Nanobody substitutions against a clostridial acyl carrier protein

An aspartate on a helix marks this site on acyl carrier protein from Clostridia, among other acidic residues and a patch of hydrophobic side chains. All structures and binding outcomes here come from computational prediction, not measurement.

Target sequence: MSCADKVKELIAKQLNKPVADITEEKDVKVDLGADSLDVVDMIMSFEDEFGISVPDEEAVNIKTVGDIIKLIDEKASK

Starting nanobody, the first baseline: EVQLVESGGGLVQAGGSLRLSCVASGISDGLPWMAWYRQPPGNERDWVATIRGDRERYADSVKGRFTVSRDNAKNTLYLQMNSLEPEDTATYYCWDLVNQIWGQGTLVTVSS

A model of the two together, with the target as the first chain:
């Protein structure tokens, strides 16, 4: 299971949506309906799942599912 | 209009305490993601503390001495600063990371 697959599972769970709806081009707020609390909760879930710390200045630039996957890949590099 | 206003800064002796406030107006989201930064005279702005939901994070230089908190009923972010040192002298800013707004700052001067 790739990092991208796990990220999509976590987003789907947070937003109560089918994982098939969670595609890389989707904006988490505009396309998937996340509010500010959802974004905060998602970031904390990613930090916990991947054992990473996301600085505030990086976290505020997240818009799409693809942005999240790229950031997590960079932080969790194998 | 959306704005953040810091207050509570002032002159304090080393070893003393201050509590800073950051009052948000025009914002109704409960301040889920707020931070304190500080800018020492002639230096860059440094991260101090962040509150994300119920999770707090602190810079190593202030850990154990500073506490960030939030009062949702008053739309206010606080920074309790204890055991102040001259190196804590700076203008302190609050930052709303959701709305991307900075306050105008409140000056804290710690004398020896």
């Amino acid at each position: 299971m790739s990092c991208a697959d796990k990220v999509k599972e976590l987003i789907a769970k947070q937003l109560n949506k089918p994982v098939a709806d969670i595609t890389e081009e989707k904006d988490v707020k505009v396309d998937l309906g996340a509010d500010s609390l959802d974004v905060v909760d998602m970031i904390m879930s990613f930090e916990d799942e991947f054992g990473i710390s996301v600085p505030d200045e990086e976290a505020v630039n997240i818009k799409t599912v693809g942005d999240i996957i790229k950031l997590i890949d960079e932080k969790a590099s194998k | 209009e959306v704005q953040l206003v810091e207050s509570g800064g002032g002159l304090v002796q080393a070893g003393g305490s201050l509590r800073l406030s950051c009052v948000a107006s025009g914002i109704s989201d409960g301040l889920p993601w707020m931070a304190w930064y500080r800018q020492p005279p002639g230096n860059e702005r440094d991260w101090v503390a962040t509150i994300r939901g119920d999770r707090e994070r602190y810079a190593d230089s202030v850990k154990g001495r500073f506490t960030v908190s939030r009062d949702n009923a008053k739309n206010t972010l606080y920074l309790q600063m204890n055991s102040l040192e001259p190196e804590d002298t700076a203008t302190y800013y609050c930052w709303d990371l959701v709305n991307q707004i900075w306050g105008q700052g409140t000056l804290v001067t710690v004398s020896s």

Numbering is sequential along each chain, not by an antibody scheme. The target's aspartate, Asp56, initially hydrogen-bonds with binder Trp33 and Thr50 and forms a salt bridge with binder Arg52.

With p.Val98Tyr, the binder is predicted to grip the target better. In CDR3, valine reaches only target Ser36. Tyrosine lies against Lys29, Asp35, Ser36 and Val39 and hydrogen-bonds to the Ala34 backbone, so its long, polar-tipped ring seems to suit this junction of loop and helix. The mutant becomes the baseline.

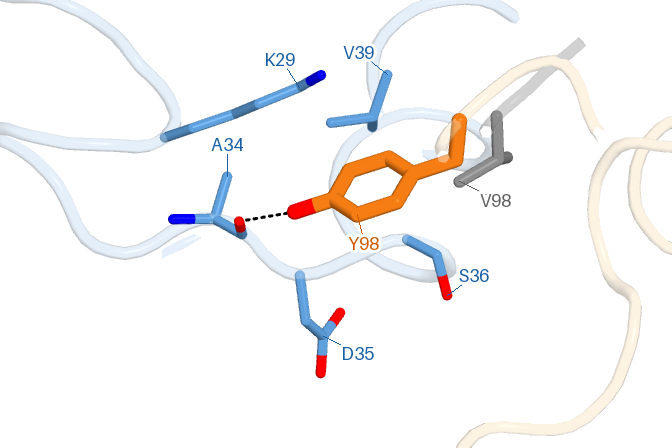
The p.Val98Tyr substitution, old side chain gray and new orange, with target Lys29, Ala34, Asp35, Ser36 and Val39 in blue. Dashes in these pictures mark polar contacts in a single prediction; the description keeps to bonds found in a majority of the models.

The p.Tyr98His mutant is expected to bind less tightly than the baseline. It has no reliable modelled placement, but the smaller ring probably cannot span tyrosine's contacts with target Ala34 and its neighbours. Tyr98 stays.

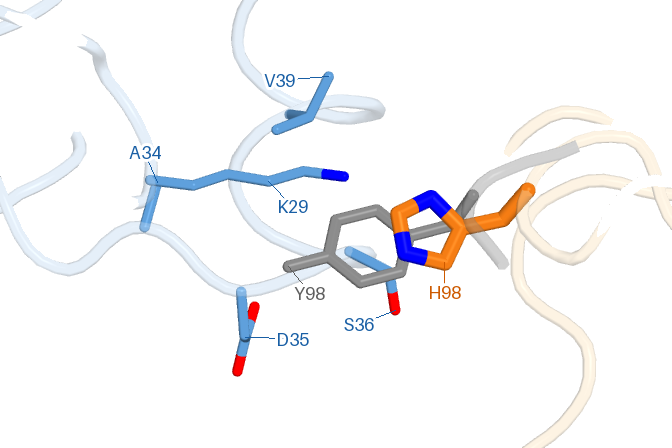
Binder p.Tyr98His beside target Lys29, Ala34, Asp35, Ser36 and Val39.

In the p.Arg52His mutant, the computed hold on the target is much weaker. This CDR2 arginine pairs with target Glu47 and Asp56 and hydrogen-bonds to the Val54 backbone. The mutant's pose is uncertain, though histidine is presumably too short and too seldom charged to substitute. Arg52 stays.

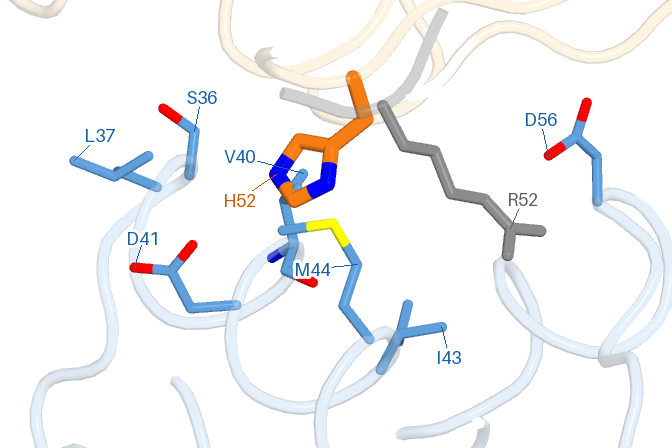
Binder p.Arg52His laid onto the earlier pose, near target Val40, Ile43, Met44 and Asp56.

The short version for p.Gly53Asp + p.Asp54Leu + p.Arg57Leu: better predicted binding. In CDR2, Gly53 only grazes target Val40, whereas Asp53 rests on Leu37, despite the like charge of target Asp41 nearby. Neither leucine keeps a steady contact, and Arg57's hydrogen bonds to target Ser53 and Val54 disappear. Binder Arg52 gains packing against Val40 and Met44, and binder Trp33 against Asp56. This mutant alone cannot apportion the credit, and all three substitutions enter the baseline.

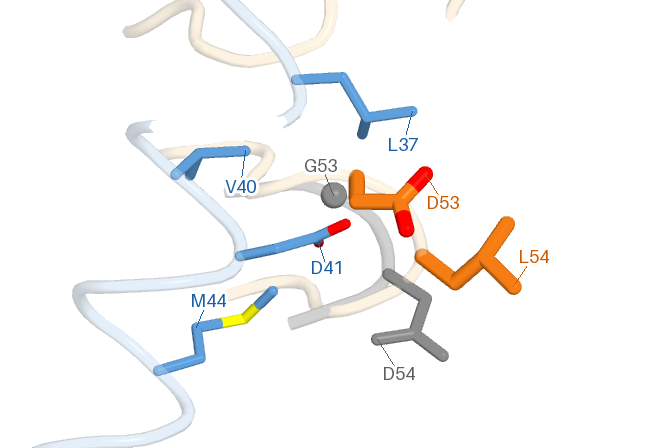
Binder p.Gly53Asp + p.Asp54Leu with target Leu37, Val40, Asp41 and Met44.

With p.Leu97Tyr, the modelled grip is far worse. The CDR3 leucine sits against target Asp56 and Val60, and the mutant cannot be placed with confidence. One possibility is that tyrosine's hydroxyl is poorly accommodated on this partly hydrophobic surface. The substitution is dropped.

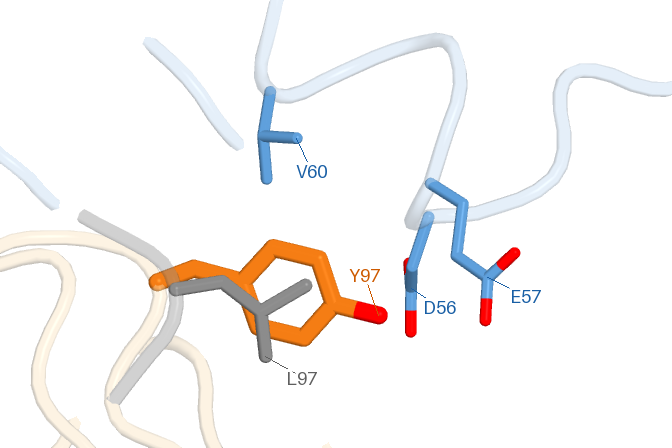
Binder p.Leu97Tyr laid onto the earlier pose, near target Asp56, Glu57 and Val60.

The p.Trp33Val mutant is predicted to bind far less tightly. The CDR1 tryptophan covers target Val39, Val40, Ile43, Ala59 and Val60 while touching and hydrogen-bonding to Asp56. No dependable pose emerges for valine, which offers neither that breadth nor a side-chain donor. Trp33 stays.

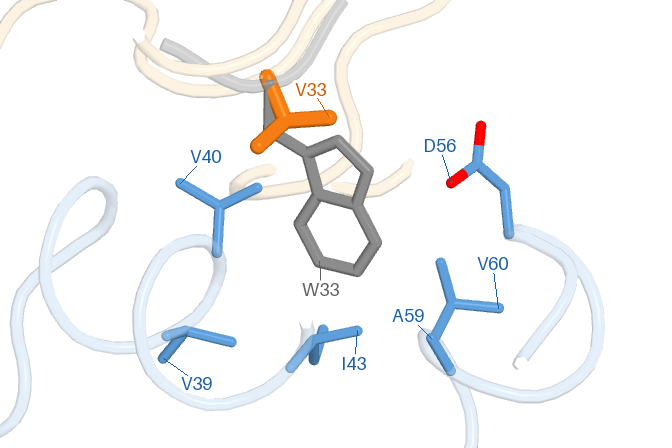
Binder p.Trp33Val on the earlier pose, with target Val39, Val40, Ile43, Asp56, Ala59 and Val60.

In the p.Pro32Leu + p.Leu57Ile + p.Leu97Pro mutant, the predicted hold is much weaker. Binder position 32, in CDR1, keeps target Leu37 but loses Ser36, while position 97 keeps Asp56 but loses Val60. Position 57 still has no steady contact, and binder Trp95 picks up Asp56. Thinner packing or altered loop shapes could be responsible, with no single substitution isolated. None is kept.

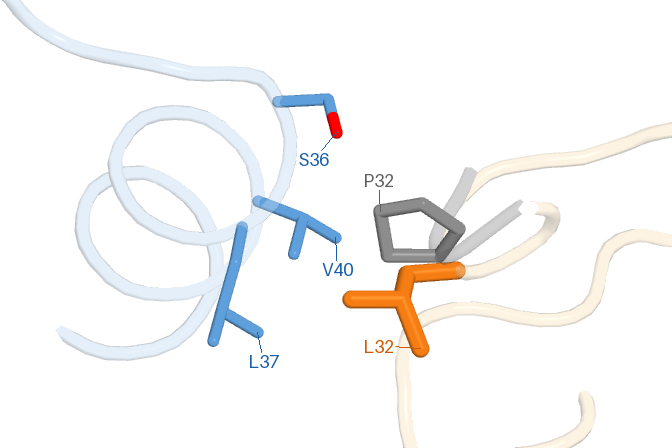
Binder p.Pro32Leu with target Ser36, Leu37 and Val40.

For p.Thr50Ile, the prediction is much worse binding. This CDR2 threonine touches target Asp56 and hydrogen-bonds to it. The mutant's placement is unresolved, but isoleucine would put hydrocarbon where the carboxylate has a hydroxyl partner. Thr50 stays.

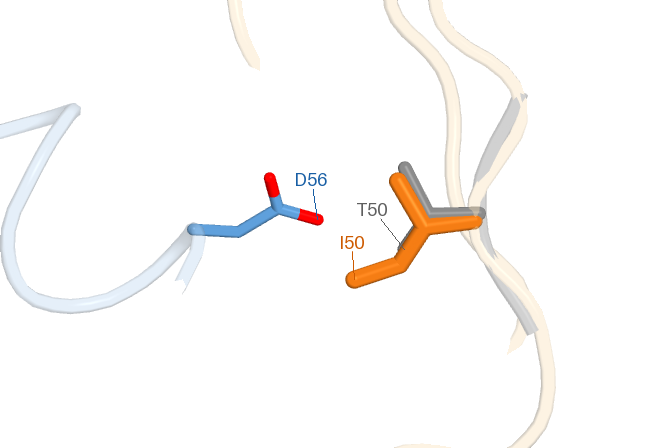
Binder p.Thr50Ile on the earlier pose, beside target Asp56.

With p.Tyr98Gln, the binder is expected to grip far worse. No trustworthy pose is available. Glutamine can hydrogen-bond, so the loss suggests that tyrosine's flat ring against target Lys29, Asp35, Ser36 and Val39 also matters. The baseline stands.

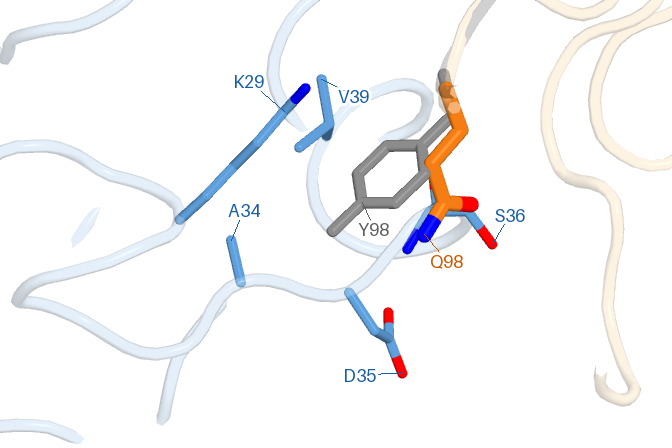
Binder p.Tyr98Gln on the earlier pose, with target Lys29, Ala34, Asp35, Ser36 and Val39.

The p.Pro32Arg + p.Arg55Ser + p.Tyr98Asn mutant is computed to bind far less tightly. It gives up the tyrosine ring, the proline resting on target Ser36 and Leu37, and a CDR2 arginine that lies on Met44 and pairs with Glu47 and Asp48. Any of these could contribute, and the new geometry is uncertain. All are discarded.

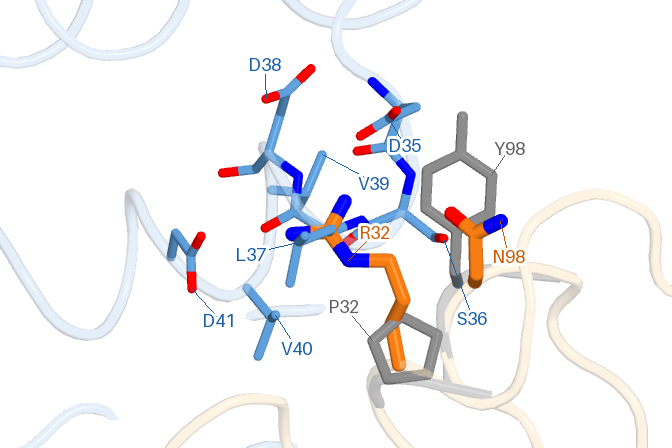
Binder p.Pro32Arg + p.Tyr98Asn on the earlier pose, with target Asp35 through Asp41.

In the p.Arg52Lys + p.Arg55Tyr + p.Tyr98Lys mutant, the modelled hold is much weaker. Lys52 retains charge but lacks arginine's forked hydrogen-bonding group, Tyr55 cannot form salt bridges with target Glu47 and Asp48, and Lys98 might repel target Lys29. Without a settled pose, these remain possibilities. The baseline is unchanged.

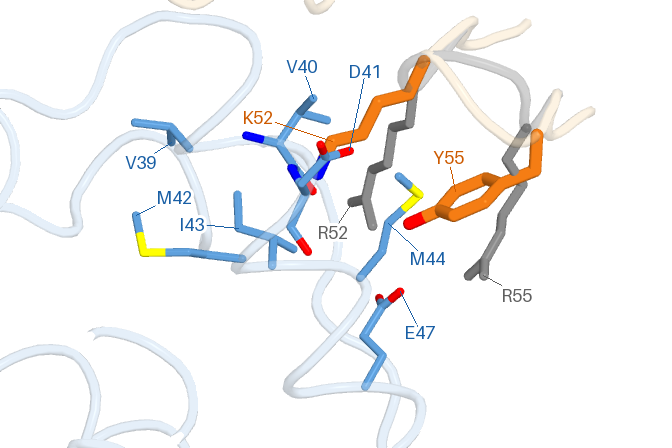
Binder p.Arg52Lys + p.Arg55Tyr on the earlier pose, with target Val39 through Met44 and Glu47.

The short version for p.Arg52Thr: much worse predicted binding. Its pose is unclear, but a small neutral side chain is unlikely to bridge target Glu47 and Asp56 or match arginine's packing against Val40 and Met44. Arginine is retained.

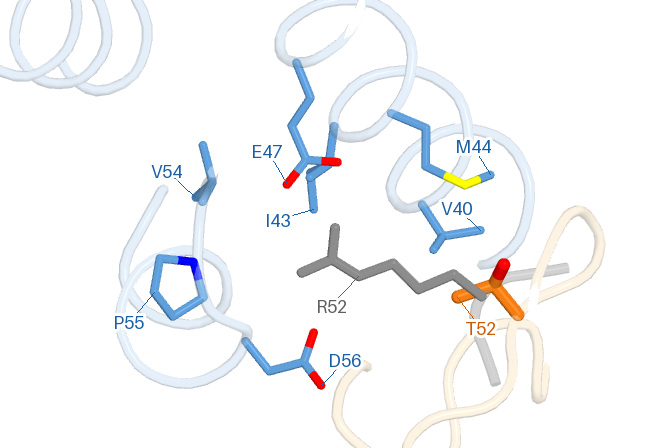
Binder p.Arg52Thr on the earlier pose, with target Val40, Met44, Glu47, Val54 and Asp56.

With p.Arg52His, now on the baseline with the altered CDR2, the computed grip is again far worse. The mutant still lacks a convincing placement, and its new neighbours apparently cannot replace the salt bridges to target Glu47 and Asp56. It is dropped.

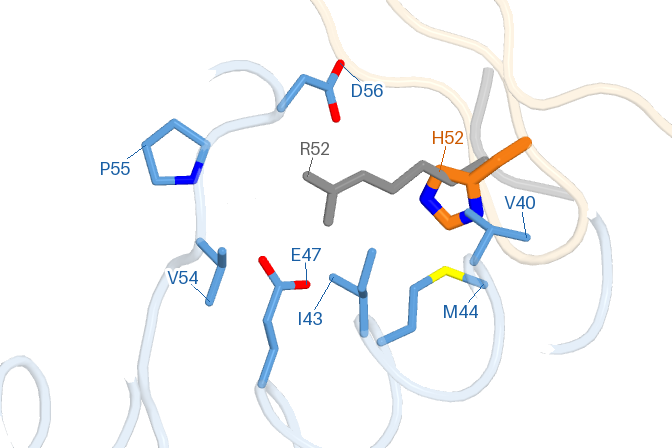
Binder p.Arg52His on the earlier pose, with target Val40, Met44, Glu47, Val54 and Asp56.

The p.Tyr98Ile mutant is predicted to bind far less tightly. Like the original valine, isoleucine touches only target Ser36, losing Lys29, Asp35, Val39 and the Ala34 hydrogen bond. Binder Arg52 also loses its packing against Val40. Hydrophobicity alone seems insufficient, and Tyr98 stays.

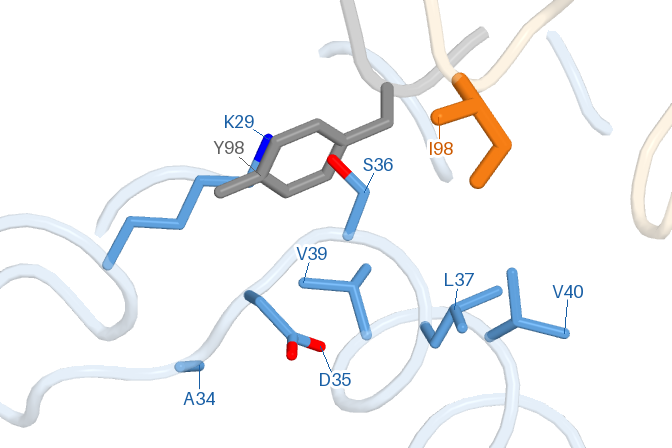
Binder p.Tyr98Ile with target Lys29, Ala34, Asp35, Ser36 and Val39.

In the p.Asp53Gly mutant, the expected hold is weaker. The restored glycine leaves target Leu37 and merely brushes Val40, while binder Arg52 loses Met44. This reversion isolates Asp53 as useful, perhaps because its packing outweighs repulsion from target Asp41. Aspartate is kept.

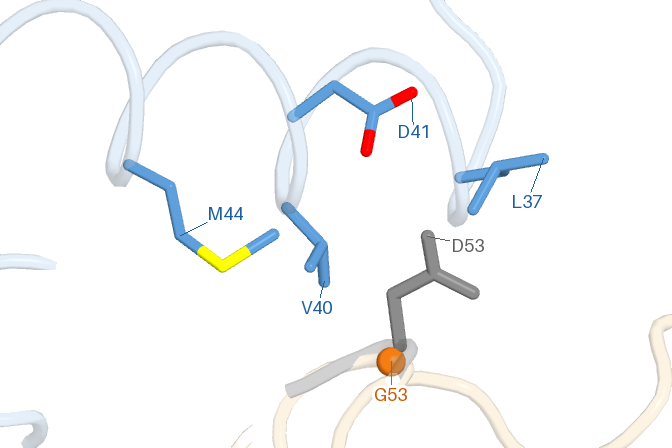
Binder p.Asp53Gly with target Leu37, Val40, Asp41 and Met44.

For p.Leu97Phe, the prediction is better binding. Phenylalanine keeps target Val60 and exchanges Asp56 for Val39 and Ala59, a more hydrophobic setting that may explain why tyrosine fares poorly. Binder Gly30 gains a backbone hydrogen bond to Ser36, Pro32 reaches Val40, and Trp95 meets Asp56. Binder Asp29 and Tyr37 lose hydrogen bonds to target Ser36 and Glu57 respectively, and Trp33 leaves Val60. The mutant becomes the baseline.

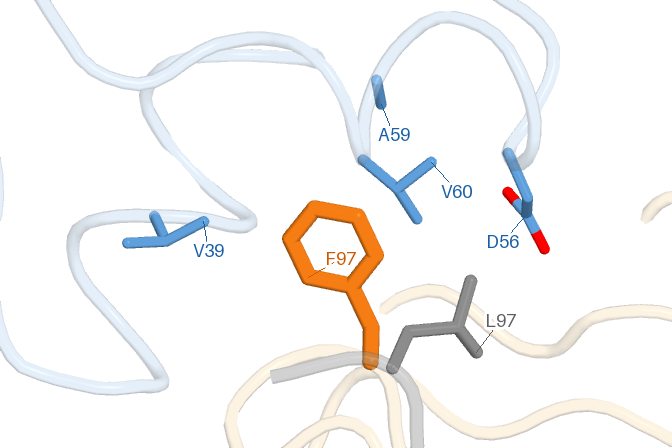
Binder p.Leu97Phe with target Val39, Asp56, Ala59 and Val60.

With p.Gln100Val, the binder is modelled to grip far worse. This CDR3 glutamine only skims target Val60, and the mutant has no reliable pose, so the contacts do not explain the loss. Gln100 stays.

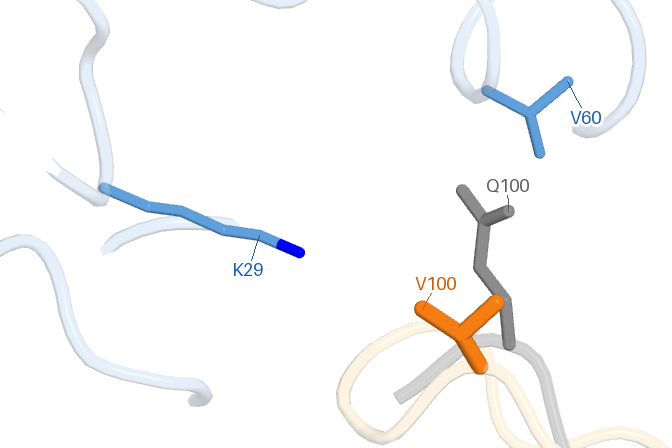
Binder p.Gln100Val on the earlier pose, with target Lys29 and Val60.

The best design overall is p.Gly53Asp + p.Asp54Leu + p.Arg57Leu + p.Leu97Phe + p.Val98Tyr. It is predicted to bind far better than the starting nanobody, with moderate confidence in the modelled interface.

Final sequence: EVQLVESGGGLVQAGGSLRLSCVASGISDGLPWMAWYRQPPGNERDWVATIRDLRELYADSVKGRFTVSRDNAKNTLYLQMNSLEPEDTATYYCWDFYNQIWGQGTLVTVSS

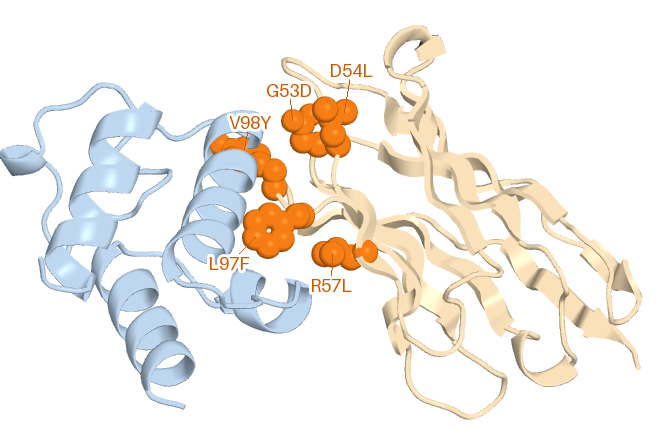
The final complex, target pale blue and binder pale orange, with side chains that differ from the start as orange spheres.

The predictions favor a binder that covers the target's hydrophobic patch with aromatic rings and gives its acidic residues polar or positive partners. Binder Trp33 and Phe97 cover the surface around target Val39 and Ala59, while Tyr98 reaches the Ala34 backbone. Binder Thr50 supplies a hydroxyl to Asp56, and Arg52 bridges Asp56 and Glu47. Aspartate is preferred to glycine at binder position 53. Binder Pro32 and Arg55 also sit in the interface, though they are changed only in combinations. The predictions disfavor smaller or nonaromatic residues at 98, valine at 33 or 100, isoleucine at 50, shorter replacements for Arg52, and a hydroxyl on the ring at 97.